Substitutions in a minibinder against an Actinomycetes YdhG-like protein

The target was a YdhG-like domain-containing protein from Actinomycetes.

Target sequence: MVRDGYPAGSVDEYLDAVPPEQGAALRLVRDRLLEVVPDAEQVISYQVPTLRYRGTGLVALSVATTHCSLHLMSPPLATALAGVLGEGKLSGATLQFDAGAPLSVETVRLIAERRMAEVDARLG

Starting binder sequence: HLSFKEKARIFYNEYGRDYLPEEYFELQLENVNDSDEGMEEDDKIDLALMLGEGIQEPPDEFMRQ

Folding the sequences together gives this model.
């Protein structure tokens, strides 16, 4: 991803605009997230695909120069999952993955469910 | 000449305090690589998303490498 991002008005538009291999991988991960959180609102926030749960940002997806990214939007969760995940590379609050190795349903489910639990606890 | 972390604190104090708990900001800031080449692509997005539920895109100097 260039530093200015990919201007897009919807998640599907973003996924169509990025390099094709990365877009396909991100679309697969987005679809896997929707299996876990079927009612998630899909928006563009800060020029990247963002899923909202109960009106709150849950996770986001982006293309980077050398990888794809799943943003956990929770530094405490990223810290808790260090050394726990079997795929991808955690850096800060981002789980990075190669377009050739899209994150599995198991990893996506763990992250999405943990984030939903954090949002539920915060909102009550 | 301000470091990235100094710029991030100024931005947080001006824009982020109403939207992001201080402990989340400090934890994210501890995890950010602050190199001579600037902030990594993902770190910029993470900070913008976590600060920015309800605010505009961060200023250009915050998003520059």
């Amino acid at each position: 991803m260039v530093r200015d991002g990919y201007p897009a008005g919807s998640v599907d538009e973003y996924l169509d605009a990025v390099p094709p291999e990365q877009g396909a991988a991100l679309r697969l991960v987005r679809d896997r997230l929707l299996e876990v959180v079927p009612d998630a609102e899909q928006v563009i926030s800060y020029q990247v695909p963002t899923l909202r749960y109960r009106g709150t940002g849950l996770v986001a997806l982006s293309v980077a120069t050398t990888h794809c990214s799943l943003h956990l939007m929770s530094p405490p969760l990223a810290t808790a999952l260090a050394g726990v995940l079997g795929e991808g590379k955690l850096s800060g609050a981002t789980l990075q993955f190669d377009a050739g190795a899209p994150l599995s349903v198991e990893t996506v489910r763990l992250i999405a469910e943990r984030r939903m639990a954090e949002v539920d606890a915060r909102l009550g | 000449h301000l470091s990235f972390k100094e710029k991030a604190r100024i931005f947080y104090n001006e824009y982020g305090r109403d939207y992001l708990p201080e402990e989340y900001f400090e934890l994210q800031l501890e995890n950010v690589n602050d190199s001579d080449e600037g902030m990594e692509e993902d770190d910029k997005i993470d900070l913008a998303l976590m600060l920015g539920e309800g605010i505009q895109e961060p200023p250009d100097e915050f998003m520059r490498q």

All structures and outcomes were computed rather than measured, with each effect judged by comparing predicted interfaces.

The mutant Y24L/I45Y behaved in the prediction as a poorer binder than the starting design. It traded an aromatic ring for leucine in binder helix 2 and added a ring in helix 3. Neither sequence could be placed reliably on the target, so there were no contacts to explain the difference. The starting sequence remained the working design.

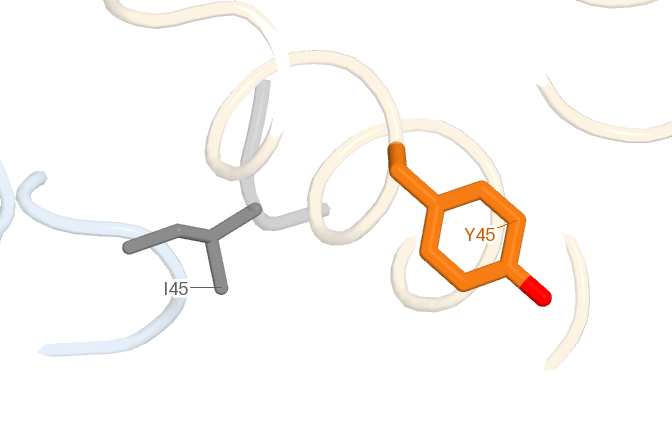
I45Y, with the previous binder superposed on the mutant and no target residue near enough to draw; close-ups show old side chains in gray, new ones in orange and target residues in blue. In every panel, a dashed line is a polar contact in that particular model; the text goes by what most predictions agree on, which may be fewer bonds.

In terms of predicted binding, E53K/E57S was neither a gain nor a loss. It reversed a charge in a binder loop and removed one from helix 4, but the binding mode stayed uncertain, and neither substitution was kept.

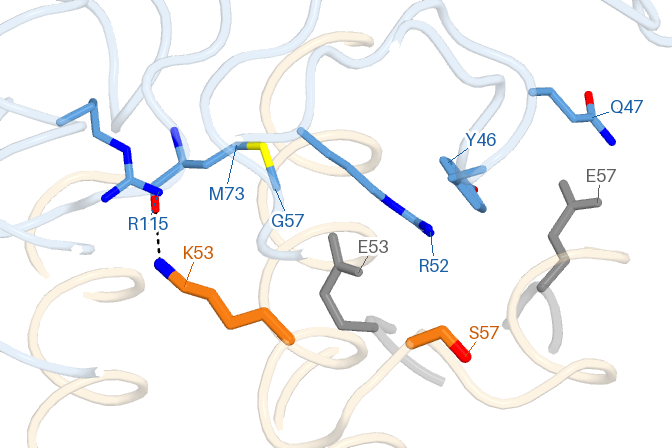
E53K/E57S with target Y46, Q47, R52, G57, M73 and R115.

The model estimated that Q28F/D43Y greatly boosted binding. The binder now took up a defined position. F28 in helix 2 lay against target P75 and G92, while Y43 in helix 3 covered target S91 and G92 and hydrogen-bonded to S91. Glycine leaves its backbone exposed and proline offers a nonpolar ring, so this patch plausibly suited flat aromatic side chains. The credit could not be divided between the substitutions, and both entered the working design.

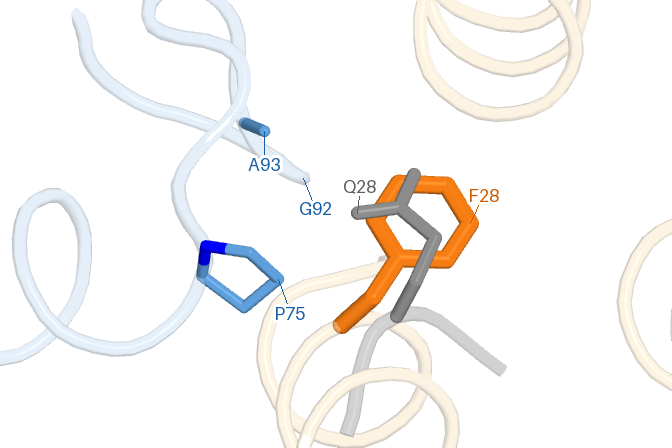
Q28F with target P75, G92 and A93.

For L27D, the prediction was impaired binding. The leucine in binder helix 2 had rested on target P75 and P76, whereas aspartate reached only P75. Other contacts rearranged, and binder D46 lost its hydrogen bond to the backbone of target T94. A carboxylate is costly to shield from water and was probably a poor partner for the prolines. Leucine was retained.

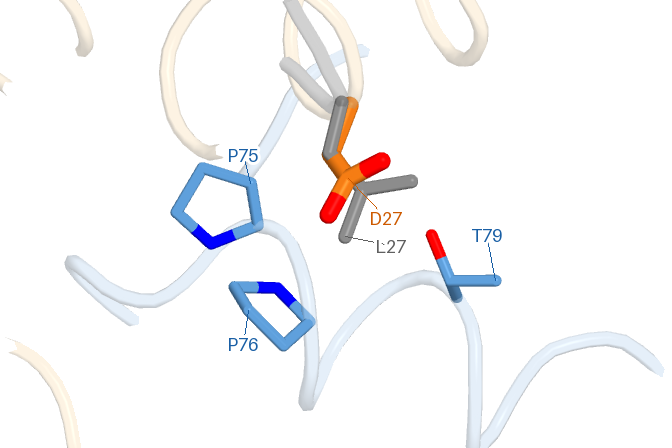
L27D with target P75, P76 and T79.

Within the binding region, N31S/Y43H disfavored binding in the model. In binder helix 2, serine kept the main-chain hydrogen bond with target G92 and added a bond to that backbone, but lacked the asparagine's bond to target T79. In helix 3, histidine still bonded to target S91 but no longer covered G92, and binder L27 slipped off target P75. Either smaller side chain could have been responsible, and the pair was dropped.

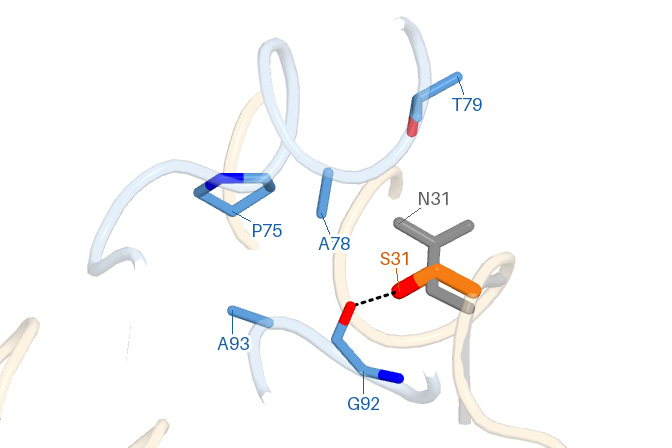
N31S with target P75, A78, T79, G92 and A93.

The mutant L27M/I45E was modelled as a severely compromised binder. Methionine held on to target P76 but not P75. I45 in binder helix 3 had sat against target V48 and H71, whereas glutamate found no stable partner. The binder moved, and its D42 stopped packing against target H71. Placing a charge on a largely nonpolar spot seemed the likelier cause, though it was not tested alone. Neither change was kept.

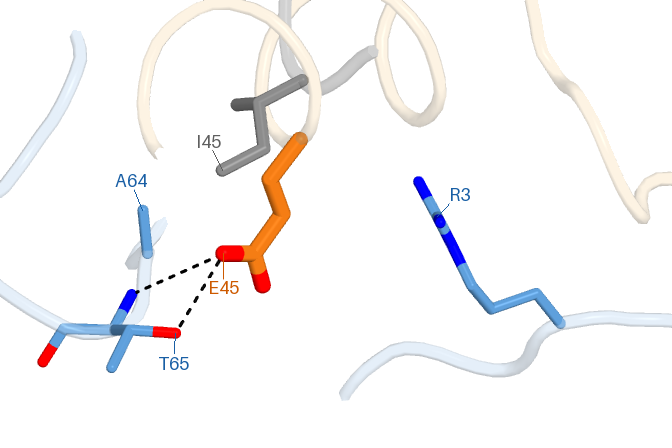
I45E with target R3, A64 and T65, the previous binder superposed on the mutant.

In computed binding, Y24I was level with the working design. Isoleucine in binder helix 2 met target P75 and P76 just as tyrosine had, suggesting that nonpolar bulk was enough here, without a ring or hydroxyl. Tyrosine stayed.

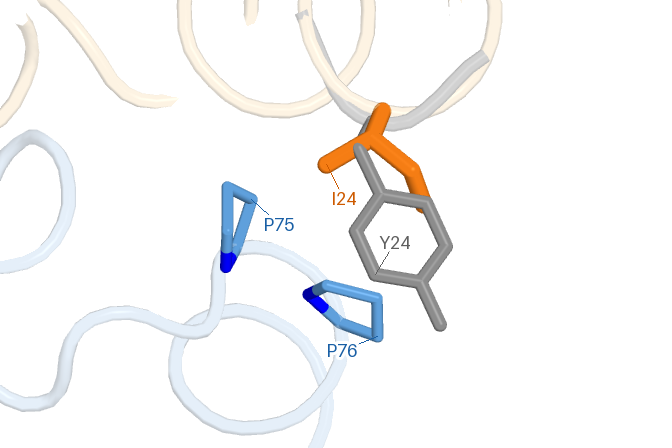
Y24I with target P75 and P76.

The model estimated that D46L/A48M diminished binding. D46 in binder helix 3 had hydrogen-bonded to the side chains of target H71 and T94 and to the backbone of A93 and T94. Leucine could offer only packing, against target M73 and A93. At binder position 48, methionine leaned on target Y46 as alanine had. The lost polar network was therefore the more plausible cause, and the pair was set aside.

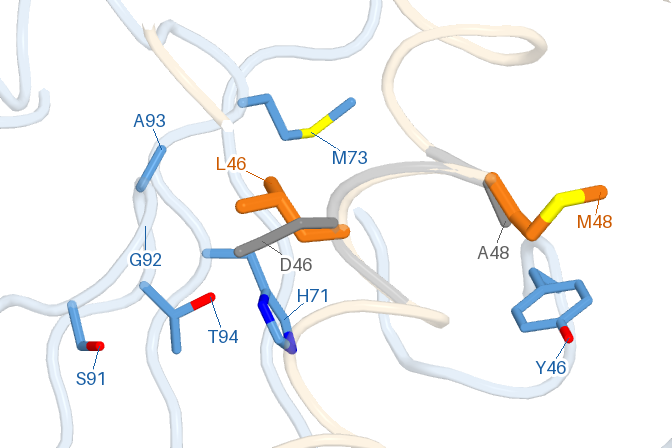
D46L/A48M with target Y46, H71, M73, A93 and T94.

The prediction for D42H was weaker binding. This aspartate in binder helix 3 had hydrogen-bonded to target H67 and S69 while lying against H71 and T94, and histidine kept only the H71 contact. Some contacts formed elsewhere, but the salt bridge from binder D36 to target K89 broke. A compact hydrogen-bond acceptor apparently fitted this polar patch better than a ring, and D42 was retained.

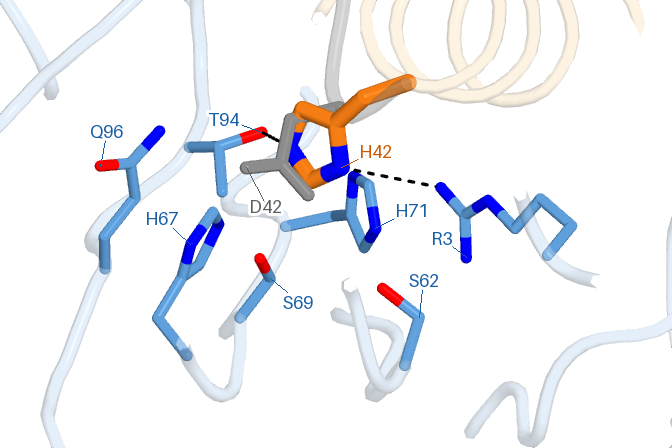
D42H with target H67, S69, H71, T94 and Q96.

P59F, in binder helix 4, strongly favored binding in the model. Proline had made no lasting contact, and phenylalanine only grazed target Y46, too little to explain so large an effect. Nearby, however, binder Q56 took over from E53 in hydrogen-bonding to target S45, and also bonded to the backbone of target Y46 and packed against that residue. Proline restricts the backbone and lacks an amide hydrogen, so replacing it may have let this segment settle against the target. P59F joined Q28F/D43Y in the working design.

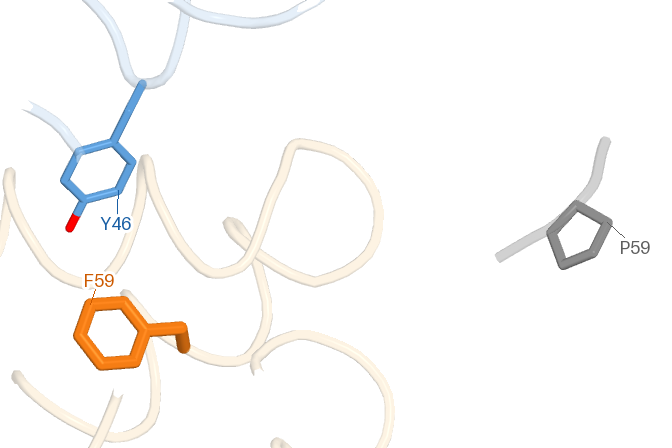
P59F with target Y46, the previous binder superposed on the mutant.

The mutant D46S behaved in the prediction as a much poorer binder. Serine merely brushed target H71, A93 and T94, making none of the aspartate's hydrogen bonds. The binder shifted, gaining contacts through E53 and Q56 while its L27 left target P76 and its N31 lost the bonds to target T79 and G92. Together with the earlier leucine mutant, this suggested that the site needed the reach and acceptor oxygens of a carboxylate. D46 stayed.

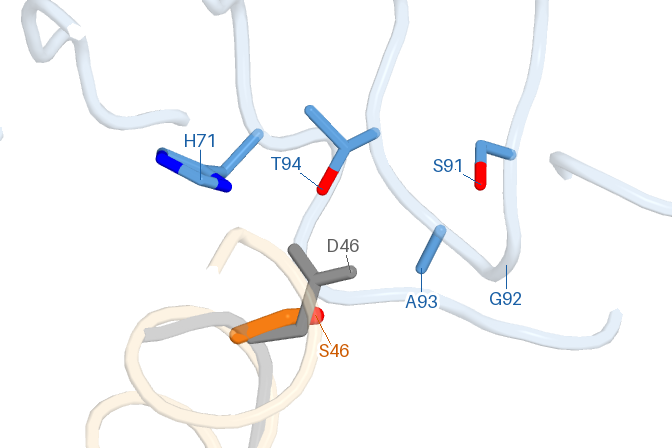
D46S with target H71, S91, G92, A93 and T94.

In terms of modelled binding, E41H was no different from the working design. The glutamate in binder helix 3 had formed a salt bridge with target R3, while histidine bonded to the backbone of target V63 and touched A64. Binder E57 also lost its hydrogen bond to the backbone of target M1. The exchanges apparently balanced, and the substitution was not adopted.

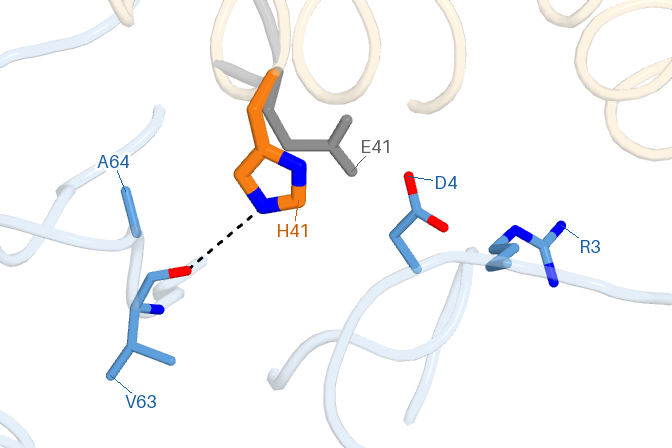
E41H with target R3, D4, V63 and A64.

The model estimated that Q56D sharply reduced binding. The glutamine in binder helix 4 had bonded to target S45 and the Y46 backbone and lain against Y46, but aspartate held no persistent contact. It is shorter by a methylene and has no side-chain donor, so it probably could neither reach nor satisfy the same partners. Glutamine was retained.

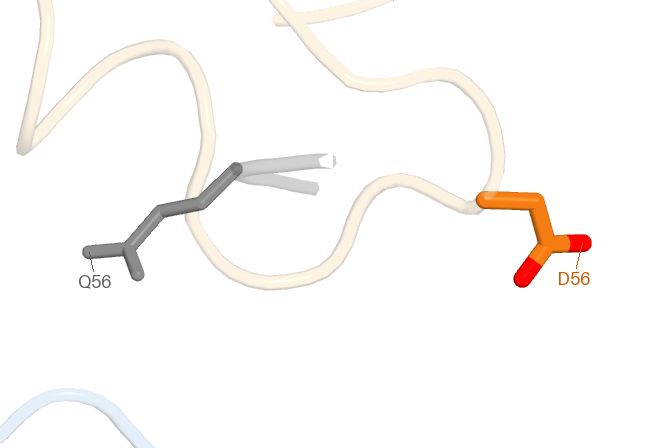
Q56D, the previous binder superposed on the mutant, with no target residue near enough to draw.

For L27Y/F28L, the prediction was severely impaired binding. In binder helix 2, L27 had met target P76, and F28 had spanned target P75, G92 and A93. The new side chains both touched only G92. The binder moved, and its N31 came away from target T79 and G92. Losing the cover over the prolines may have unseated the helix, though neither substitution could be blamed alone. Both were discarded.

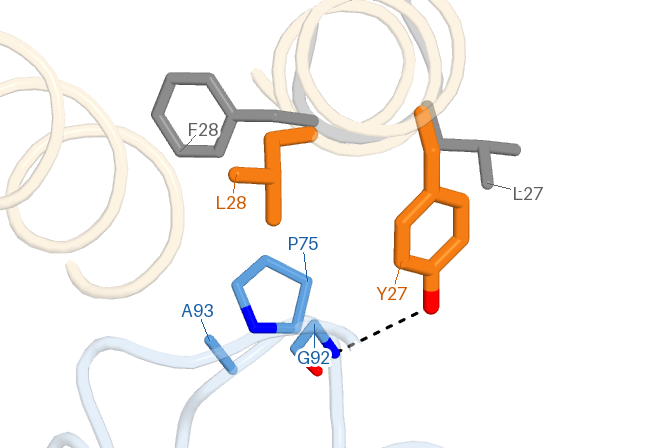
L27Y/F28L with target P75, G92 and A93, the previous binder superposed on the mutant.

I45M, on the binding face of helix 3, disfavored binding in the model. Methionine reached the same target residues as isoleucine, Y46, V48 and H71, and binder L49 gained a contact with target A60. However, binder Q56 and E57 lost their bonds to the backbone of target Y46 and M1, respectively. The local contacts did not explain the decline, although a stiffer, branched side chain may have seated the helix better. Isoleucine stayed.

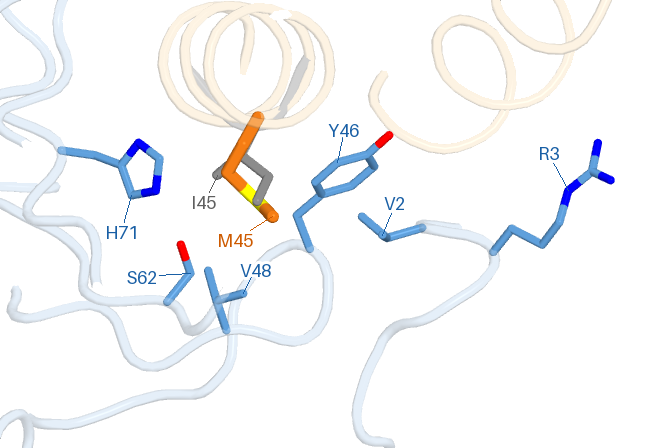
I45M with target V2, R3, Y46, V48, S62 and H71.

The mutant M39A was predicted to bind about as well as the working design. Methionine in binder helix 3 had lain across target S91 and Q96, which alanine scarcely reached. Binder E41 picked up contacts with target A64 and T65, while binder E57 let go of target M1. Either the methionine contributed little or the new contacts compensated. The change was not carried forward.

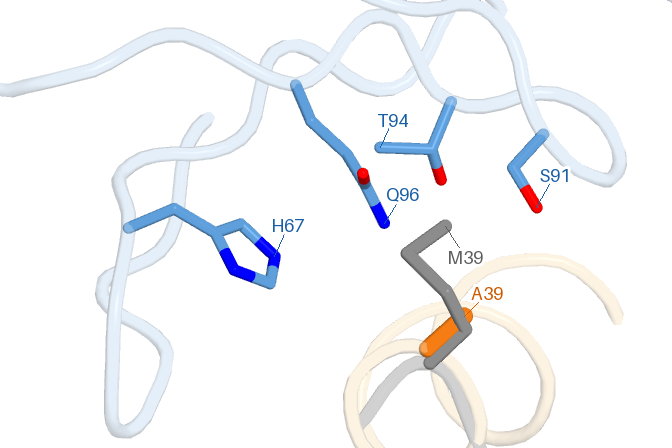
M39A with target H67, S91, T94 and Q96.

In predicted binding, F59I/E61D was a large step backward. In binder helix 4, isoleucine skimmed target Y46 as phenylalanine had, and neither acid at position 61 engaged the target steadily. The bond from binder E57 to target M1 disappeared, but that had also happened in neutral mutants, so the contacts left this result unexplained. An effect of either substitution on the shape of the helix was possible. The pair was rejected.

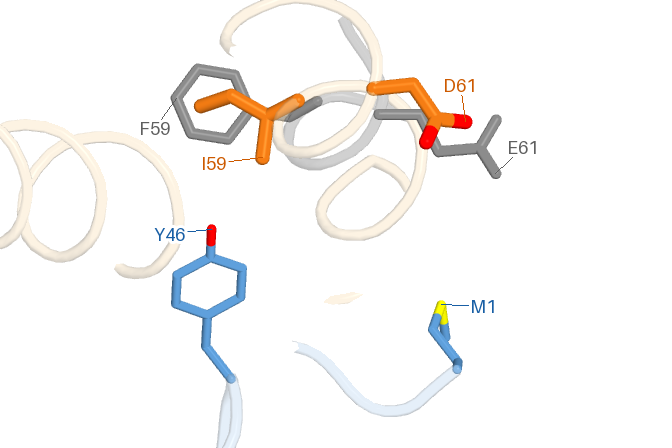
F59I/E61D with target M1 and Y46.

The model estimated that Q56R weakened binding. Arginine preserved the hydrogen bond to target S45 and the packing against Y46, but not the bond to the Y46 backbone. Binder E53 also lost its salt bridge with target R52, and binder E57 left target M1. A long side chain with donors thus seemed to do part of the glutamine's job, where aspartate had done none. Q56 was kept.

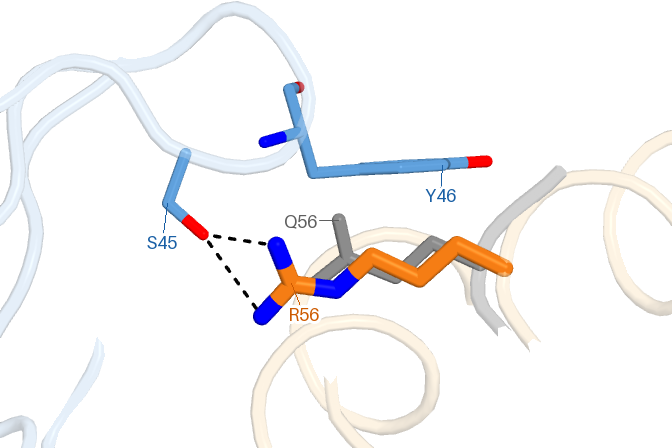
Q56R with target S45 and Y46.

The best design overall was Q28F/D43Y/P59F, which had a confidently modelled interface and was predicted to bind far better than the starting sequence.

Final binder sequence: HLSFKEKARIFYNEYGRDYLPEEYFELFLENVNDSDEGMEEDYKIDLALMLGEGIQEPFDEFMRQ

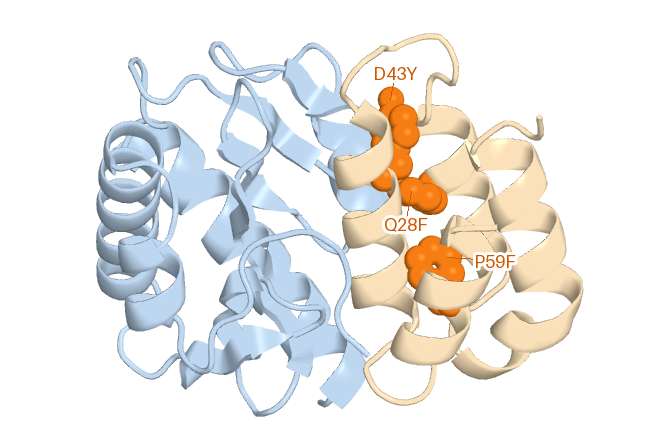
The final complex, with the target in pale blue, the binder in pale orange and the Q28F/D43Y/P59F side chains as orange spheres.

The predictions favored a binder that covered target P75, P76 and the S91 to A93 stretch with nonpolar and aromatic side chains. Binder F28 and Y43 did this as a pair, supported by L27 and the hydrogen bonds of N31, while position 24 accepted tyrosine or isoleucine. In helix 3, they favored aspartates at 42 and 46, bonded to the target's polar patch of H67, S69, H71 and T94, beside a branched hydrophobic residue at 45 facing target V48 and H71. In helix 4, they favored glutamine at 56 to engage target S45 and Y46, and phenylalanine over proline at 59. Binder positions 39 and 41 each tolerated the replacement tried. The changes to avoid, by these predictions, were acids at the binder's nonpolar position 27 and probably 45, loss of the carboxylate at 42 or 46, and a side chain at 56 unable to reproduce the glutamine's hydrogen bonds.